# Nanobody design against a 3-keto-disaccharide hydrolase domain-containing protein

The starting design is a nanobody (VHH) that sets all three CDRs against a loop-rich face of its target, a 3-keto-disaccharide hydrolase domain-containing protein from the PVC group. All structures and binding effects here are computed, not measured.

Target sequence: MDDRKLLESGPRSKRLFTNFALHVEFLLPFKPEGRGQDRANSGVYLQDRYEVQVLDSFGLKGLNNECGAIYGKTAPSVNMCFPPLQWQTYDANFQAAQFNGDGKKIKNALVTLRHNGVIVLDRVEINGPTGGGKPESPAGGAIQLQGHGNPVFYRNIWIVPKD

Starting nanobody: QVQLQESGGGLEQPGGSLRLSCATSGVTFNILDVGWYRQAPGKQRELVATFLKGIRPKYADFVEGRFTISRDNAKNTVYLQMNGLRPEDTAVYYCHAKEATRTPNKNIDYWGQGTQVTVSS

Predicted starting complex, target first:
């Protein structure tokens, strides 16, 4: 992965996924002058639709725009963010939204997220795309690591289809 | 508590320009989105422009590069620069902010009172 790309936009998987397990490791830069969303902002998009927030949230309340959240929708149950400059892990189990034969959604997407080994989202329903996410459909979607001008590093990305 | 007050609306000719301002108070670092919506008579309210994740501009397709959202944090003000105005841009323009919470799928929405923009045909 090209480290310069983390400052503008991140890599996107070539394969599309429906149901899957995801493991990703990330390293947040130390940005002492930053506040709120300026502190190492990045994100992991599930199917290009749903963003799991990546942010230096060490010591914060764990709001629905902070590390471990489904951005703007669901806060993590506990803030498990490590300080910057330490490798951290996300492990997600994701079930895609389900549609009937007429193309209408009948079940929301479902995510369980472990942050640094601790469940912080437990079978959370996602009722629609997060900001910047693509529209929902029966089709699969890519996994994307999104940059916002912060040099967040990612490693050891494993995706296991669970269809 | 977040309060929003719009100004800068008015009557313009096609191709003209207006700059809308939204004075904000009570703004915190917990804002998910801040931006502009519009509503023409008999139509549903629609997004015009917002700051995605509070930091990156996002525009509706109909904007077609004619409008620019910006902000001045020192003045607690969000702006919408509207160039190349068309009669179909006639609407009440609303400032909107959405505040993050810990409550699942419940964010707090704040709306201004709106400012009328009229573009003559």

Numbering is sequential along each chain, with no antibody scheme. In CDR1, F29, N30 and L32 rest against target loops. In CDR2, K53 forms a salt bridge with target E51. In CDR3, T101, R102, N105 and N107 hydrogen-bond to the target's backbone. All changes are to the nanobody, and each mutant is made from the running best.

1. I55->T changes a CDR2 residue lying against target H148. In this mutant, predicted recognition of the target is about equal to that of the starting design. Threonine keeps the contact and adds a hydrogen bond to H148, which may only repay the cost of shedding water. The change is not kept.

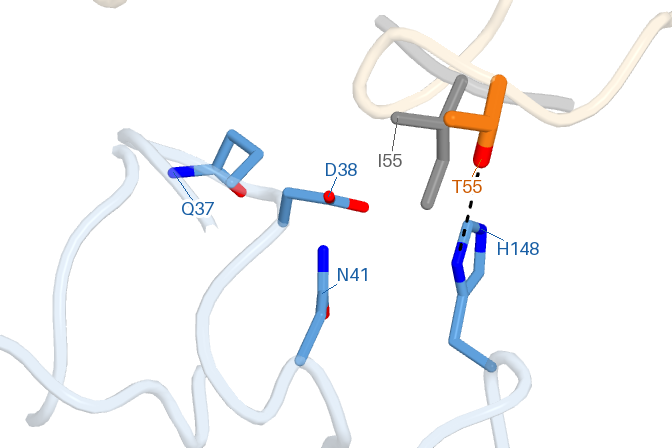
I55->T near target N41 and H148, with the old side chain gray, the new one orange and target residues blue. Throughout, dashed lines are the polar contacts of just the one model drawn; the discussion ignores those that don't recur across predictions.

2. L32->I comes with N105->H. L32 contacts target N65, Y71 and G72, while N105 shares a backbone hydrogen bond with target K73. Once both are introduced, the modelled interaction persists almost unaltered. I32 trades the N65 contact for a backbone hydrogen bond to Y71, H105 only grazes K73, and binder A100 meets target L63. Gains and losses may cancel, and neither change is kept.

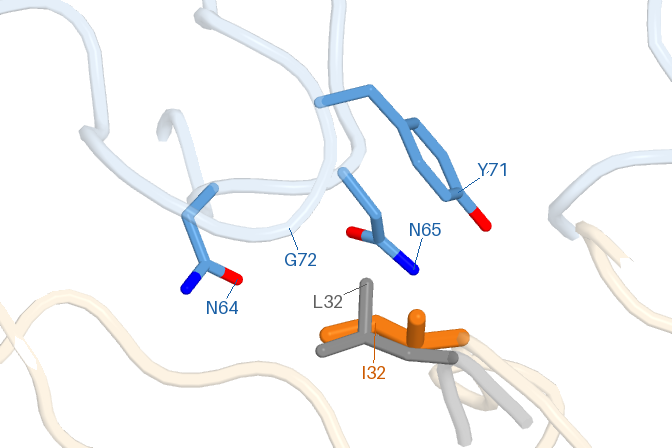
L32->I beside target N64, N65, Y71 and G72.

3. I31->M alters a CDR1 residue that only brushes target N65. On this prediction, it would make binding stronger, and the mutant becomes the running best. Methionine lightly touches target Q37, N65 and Y71, and binder A100 gains contact with target L63. Mutant 2 gains that contact too, so the contacts do not clearly explain the improvement.

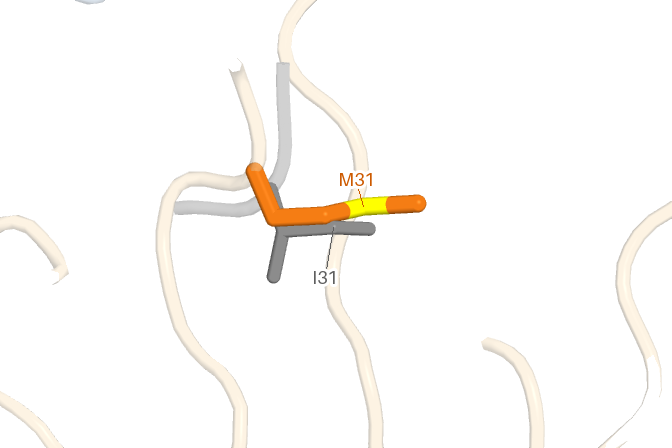
I31->M, with no target residue close enough to draw.

4. R102->P replaces an arginine that hydrogen-bonds to the backbones of target K61, G62, P76 and S77 and lies against L63 and A75. In this mutant, predicted recognition is poorer than in the running best. Proline makes no steady contact, binder A100 leaves target N65, and T101 loses its backbone pairing with target N64. Proline cannot donate hydrogen bonds and probably also distorts CDR3, and the arginine stays.

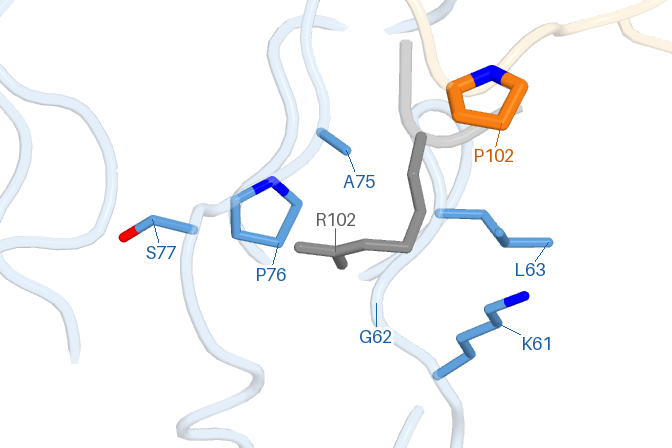
R102->P near target K61, G62, P76 and S77.

5. F29->Y adds a hydroxyl to the CDR1 ring resting on target R35. Once it is introduced, the computed interaction is about the same. Y29 leaves R35 and skims target G36 and N65, suggesting that the ring's contact contributes little here. F29 stays.

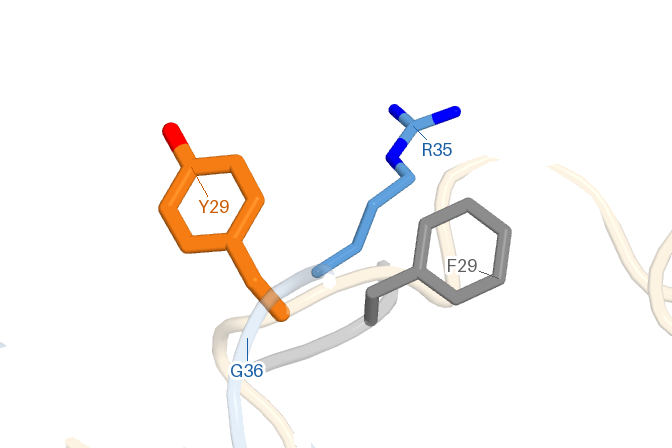
F29->Y beside target R35 and G36.

6. T101->K and R102->S alter CDR3 where T101 pairs with the backbone of target N64 and R102 bridges the target loops around G62 and P76. On this prediction, the pair would make binding far weaker. The nanobody has no reliable placement, and both changes are dropped. Serine is probably too short to span those loops, though the two effects cannot be separated.

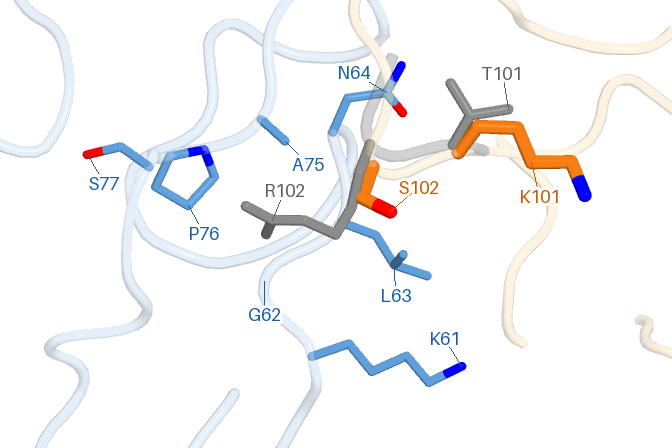
T101->K and R102->S near target K61, G62, N64, P76 and S77.

7. K53->E and R56->V both fall in CDR2. K53 pairs with target E51, hydrogen-bonds to N41, Q53 and the S42 backbone, and contacts Y71 and H148, whereas R56 only skirts the target. In this mutant, predicted recognition is far poorer than in the running best. No dependable binding mode emerges, and neither change is kept. Repulsion between the new glutamate and target E51 is a likely cause, but the valine may contribute.

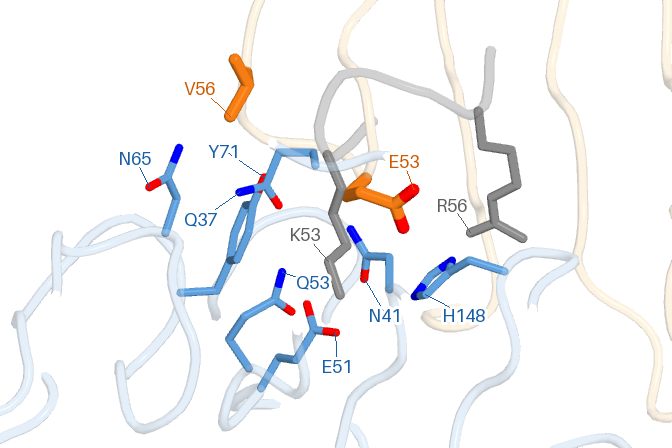
K53->E and R56->V with target N41, E51, Q53, Y71 and H148.

8. T103->E changes a CDR3 residue in glancing contact with target K73. Once it is introduced, the modelled interaction persists much as before. Glutamate only brushes target N64 and K73 and forms no salt bridge, so this position probably faces mostly solvent. T103 stays.

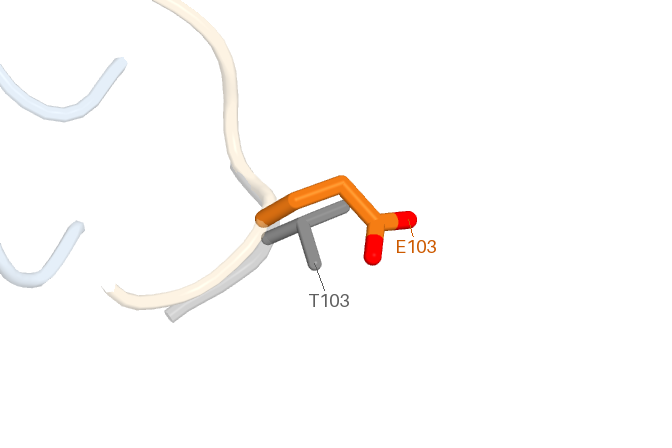
T103->E, with no target residue near enough to show.

9. L32->K comes with R102->W. L32 lies against target N65, Y71 and G72, and R102 bonds to the target backbone around G62 and P76. On this prediction, binding would be far weaker. The complex has no trustworthy arrangement, and both changes are dropped. Lysine may bury an unpaired charge and tryptophan probably cannot reproduce arginine's hydrogen bonds, but neither is tested alone.

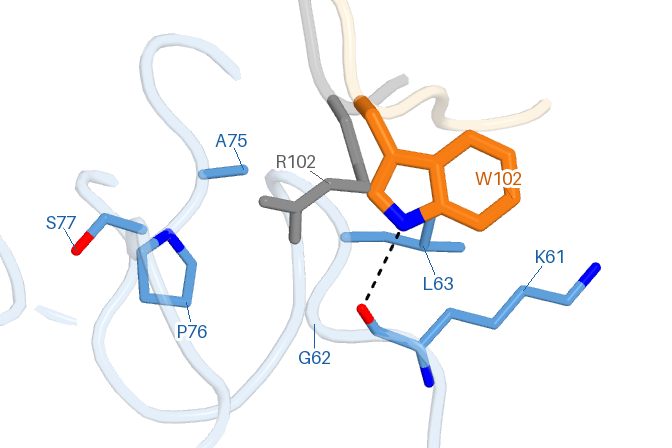
R102->W near target K61, G62, L63, P76 and S77.

10. N30->R replaces a CDR1 asparagine that, in the running best, hydrogen-bonds to target N65 and E66. In this mutant, predicted recognition is poorer. Arginine loses those bonds and leans on target L63 instead of pairing with the acidic E66. The short amide seems to fit the spacing better, and it stays.

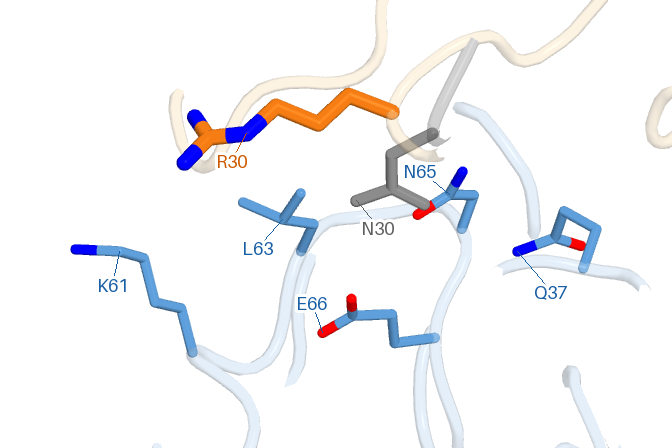
N30->R beside target L63, N65 and E66.

11. T101->S removes a methyl group from a CDR3 residue whose backbone bonds to target N64. Once it is introduced, the computed interaction weakens. Serine keeps those bonds, but binder R102 loses contact with target A75. Threonine's branched side chain may help hold the loop in shape, and it is retained.

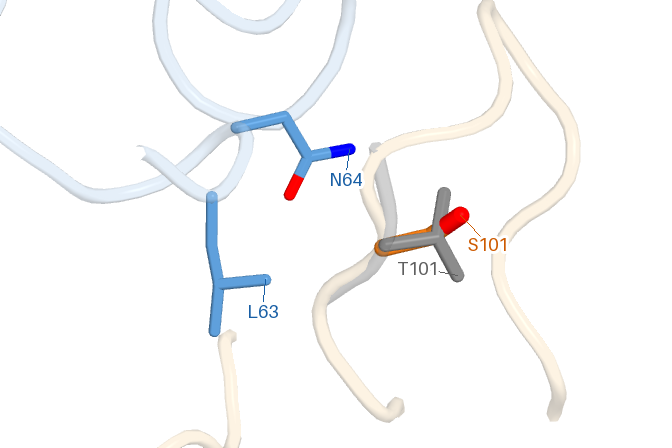
T101->S beside target L63 and N64.

12. L52->F enlarges a CDR2 side chain that touches target G131. On this prediction, it would make binding stronger, and it joins the running best. The ring keeps G131 and also reaches target Y71, while binder F29 gains a backbone pairing with target Q37. The broader aromatic surface probably fills the space between G131 and Y71 better.

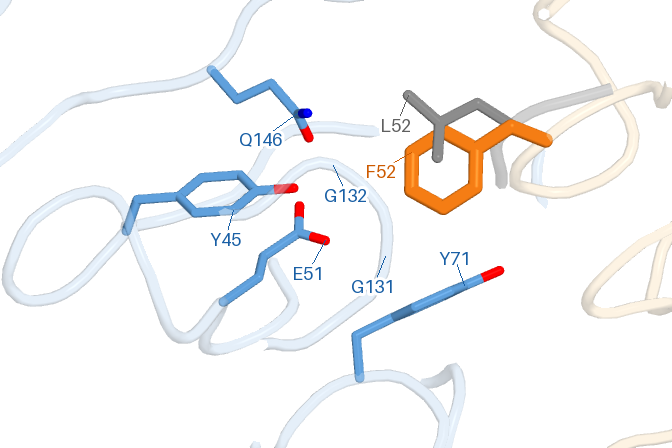
L52->F near target Y45, Y71, G131 and G132.

13. A100->G and P104->Y both alter CDR3. A100 sits against target L63 and N65, and P104 only grazes target K73. In this mutant, predicted recognition is improved over the running best, and both changes carry forward. Y104 rests on target T74 and hydrogen-bonds to the E125 backbone, G100 makes only light contact, and binder R56 loses a contact with target H148. The tyrosine's reach, a more flexible loop, or both could explain the gain.

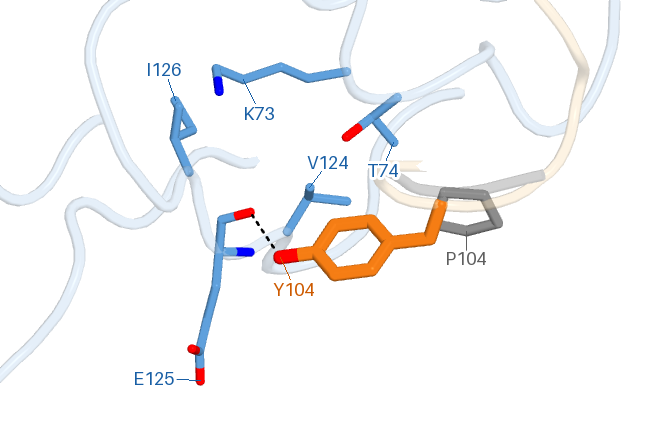
P104->Y near target K73, T74 and E125.

14. F29->Y recurs, now with F29 both resting on target R35 and pairing with the Q37 backbone. Once it is introduced, the modelled interaction is essentially unaltered. Tyrosine preserves both contacts, so its hydroxyl again appears to add nothing. F29 stays.

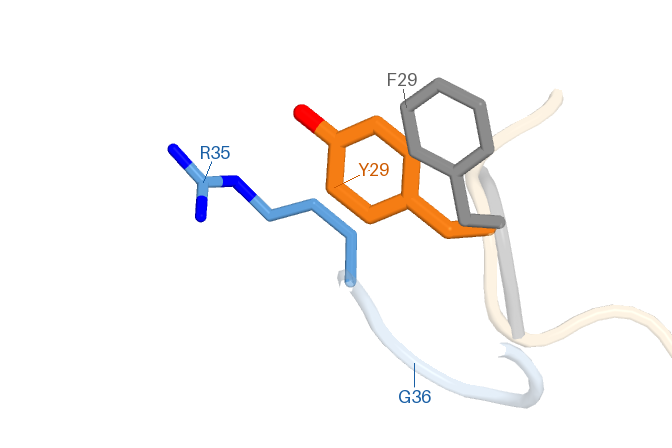
F29->Y with target R35 and G36.

15. G100->L puts a bulky side chain where glycine lightly touches target L63 and N64. On this prediction, it would make binding far weaker. The nanobody cannot be placed with confidence, and the change is dropped. Alanine and glycine both fit here, so leucine probably crowds the target or forces CDR3 out of shape.

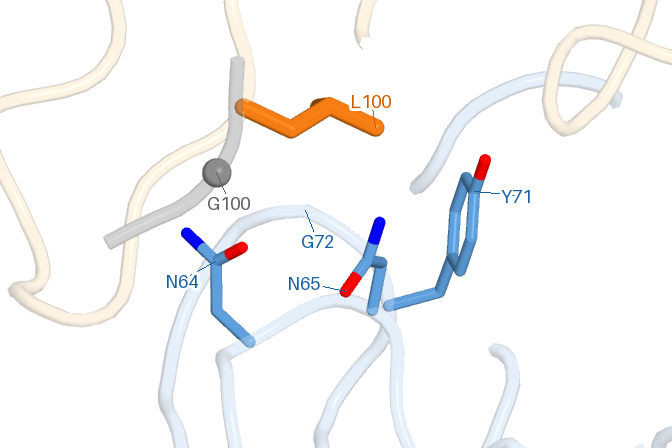
G100->L near target N64, N65, Y71 and G72.

The overall best is mutant 13, carrying I31->M, L52->F, A100->G and P104->Y. Its predicted binding is far better than the starting design's, although the modelled interface is only moderately certain.

Final nanobody: QVQLQESGGGLEQPGGSLRLSCATSGVTFNMLDVGWYRQAPGKQRELVATFFKGIRPKYADFVEGRFTISRDNAKNTVYLQMNGLRPEDTAVYYCHAKEGTRTYNKNIDYWGQGTQVTVSS

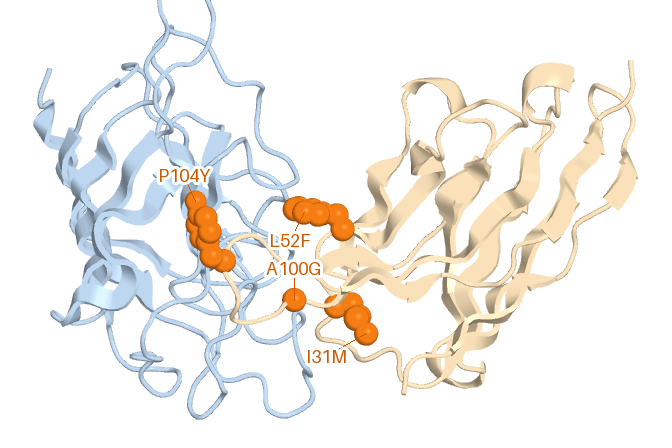
The final complex, with the target pale blue, the nanobody pale orange and the changed side chains as orange spheres.

The predictions favor a binder with two long, basic anchors: K53 for the polar site around target E51, and R102 for the backbone of the target loops around G62 and P76. The evidence for K53 rests on its contacts and a paired change. Around these anchors, they favor a short amide at binder position 30, methionine at 31, leucine or isoleucine at 32, phenylalanine at 52, threonine at 101, and glycine at 100 together with tyrosine at 104. Positions 29, 55, 103 and 105 tolerate the changes tried. They disfavor replacing R102, arginine at 30 and bulk at 100, and probably also an acid at 53 or a charge at 32.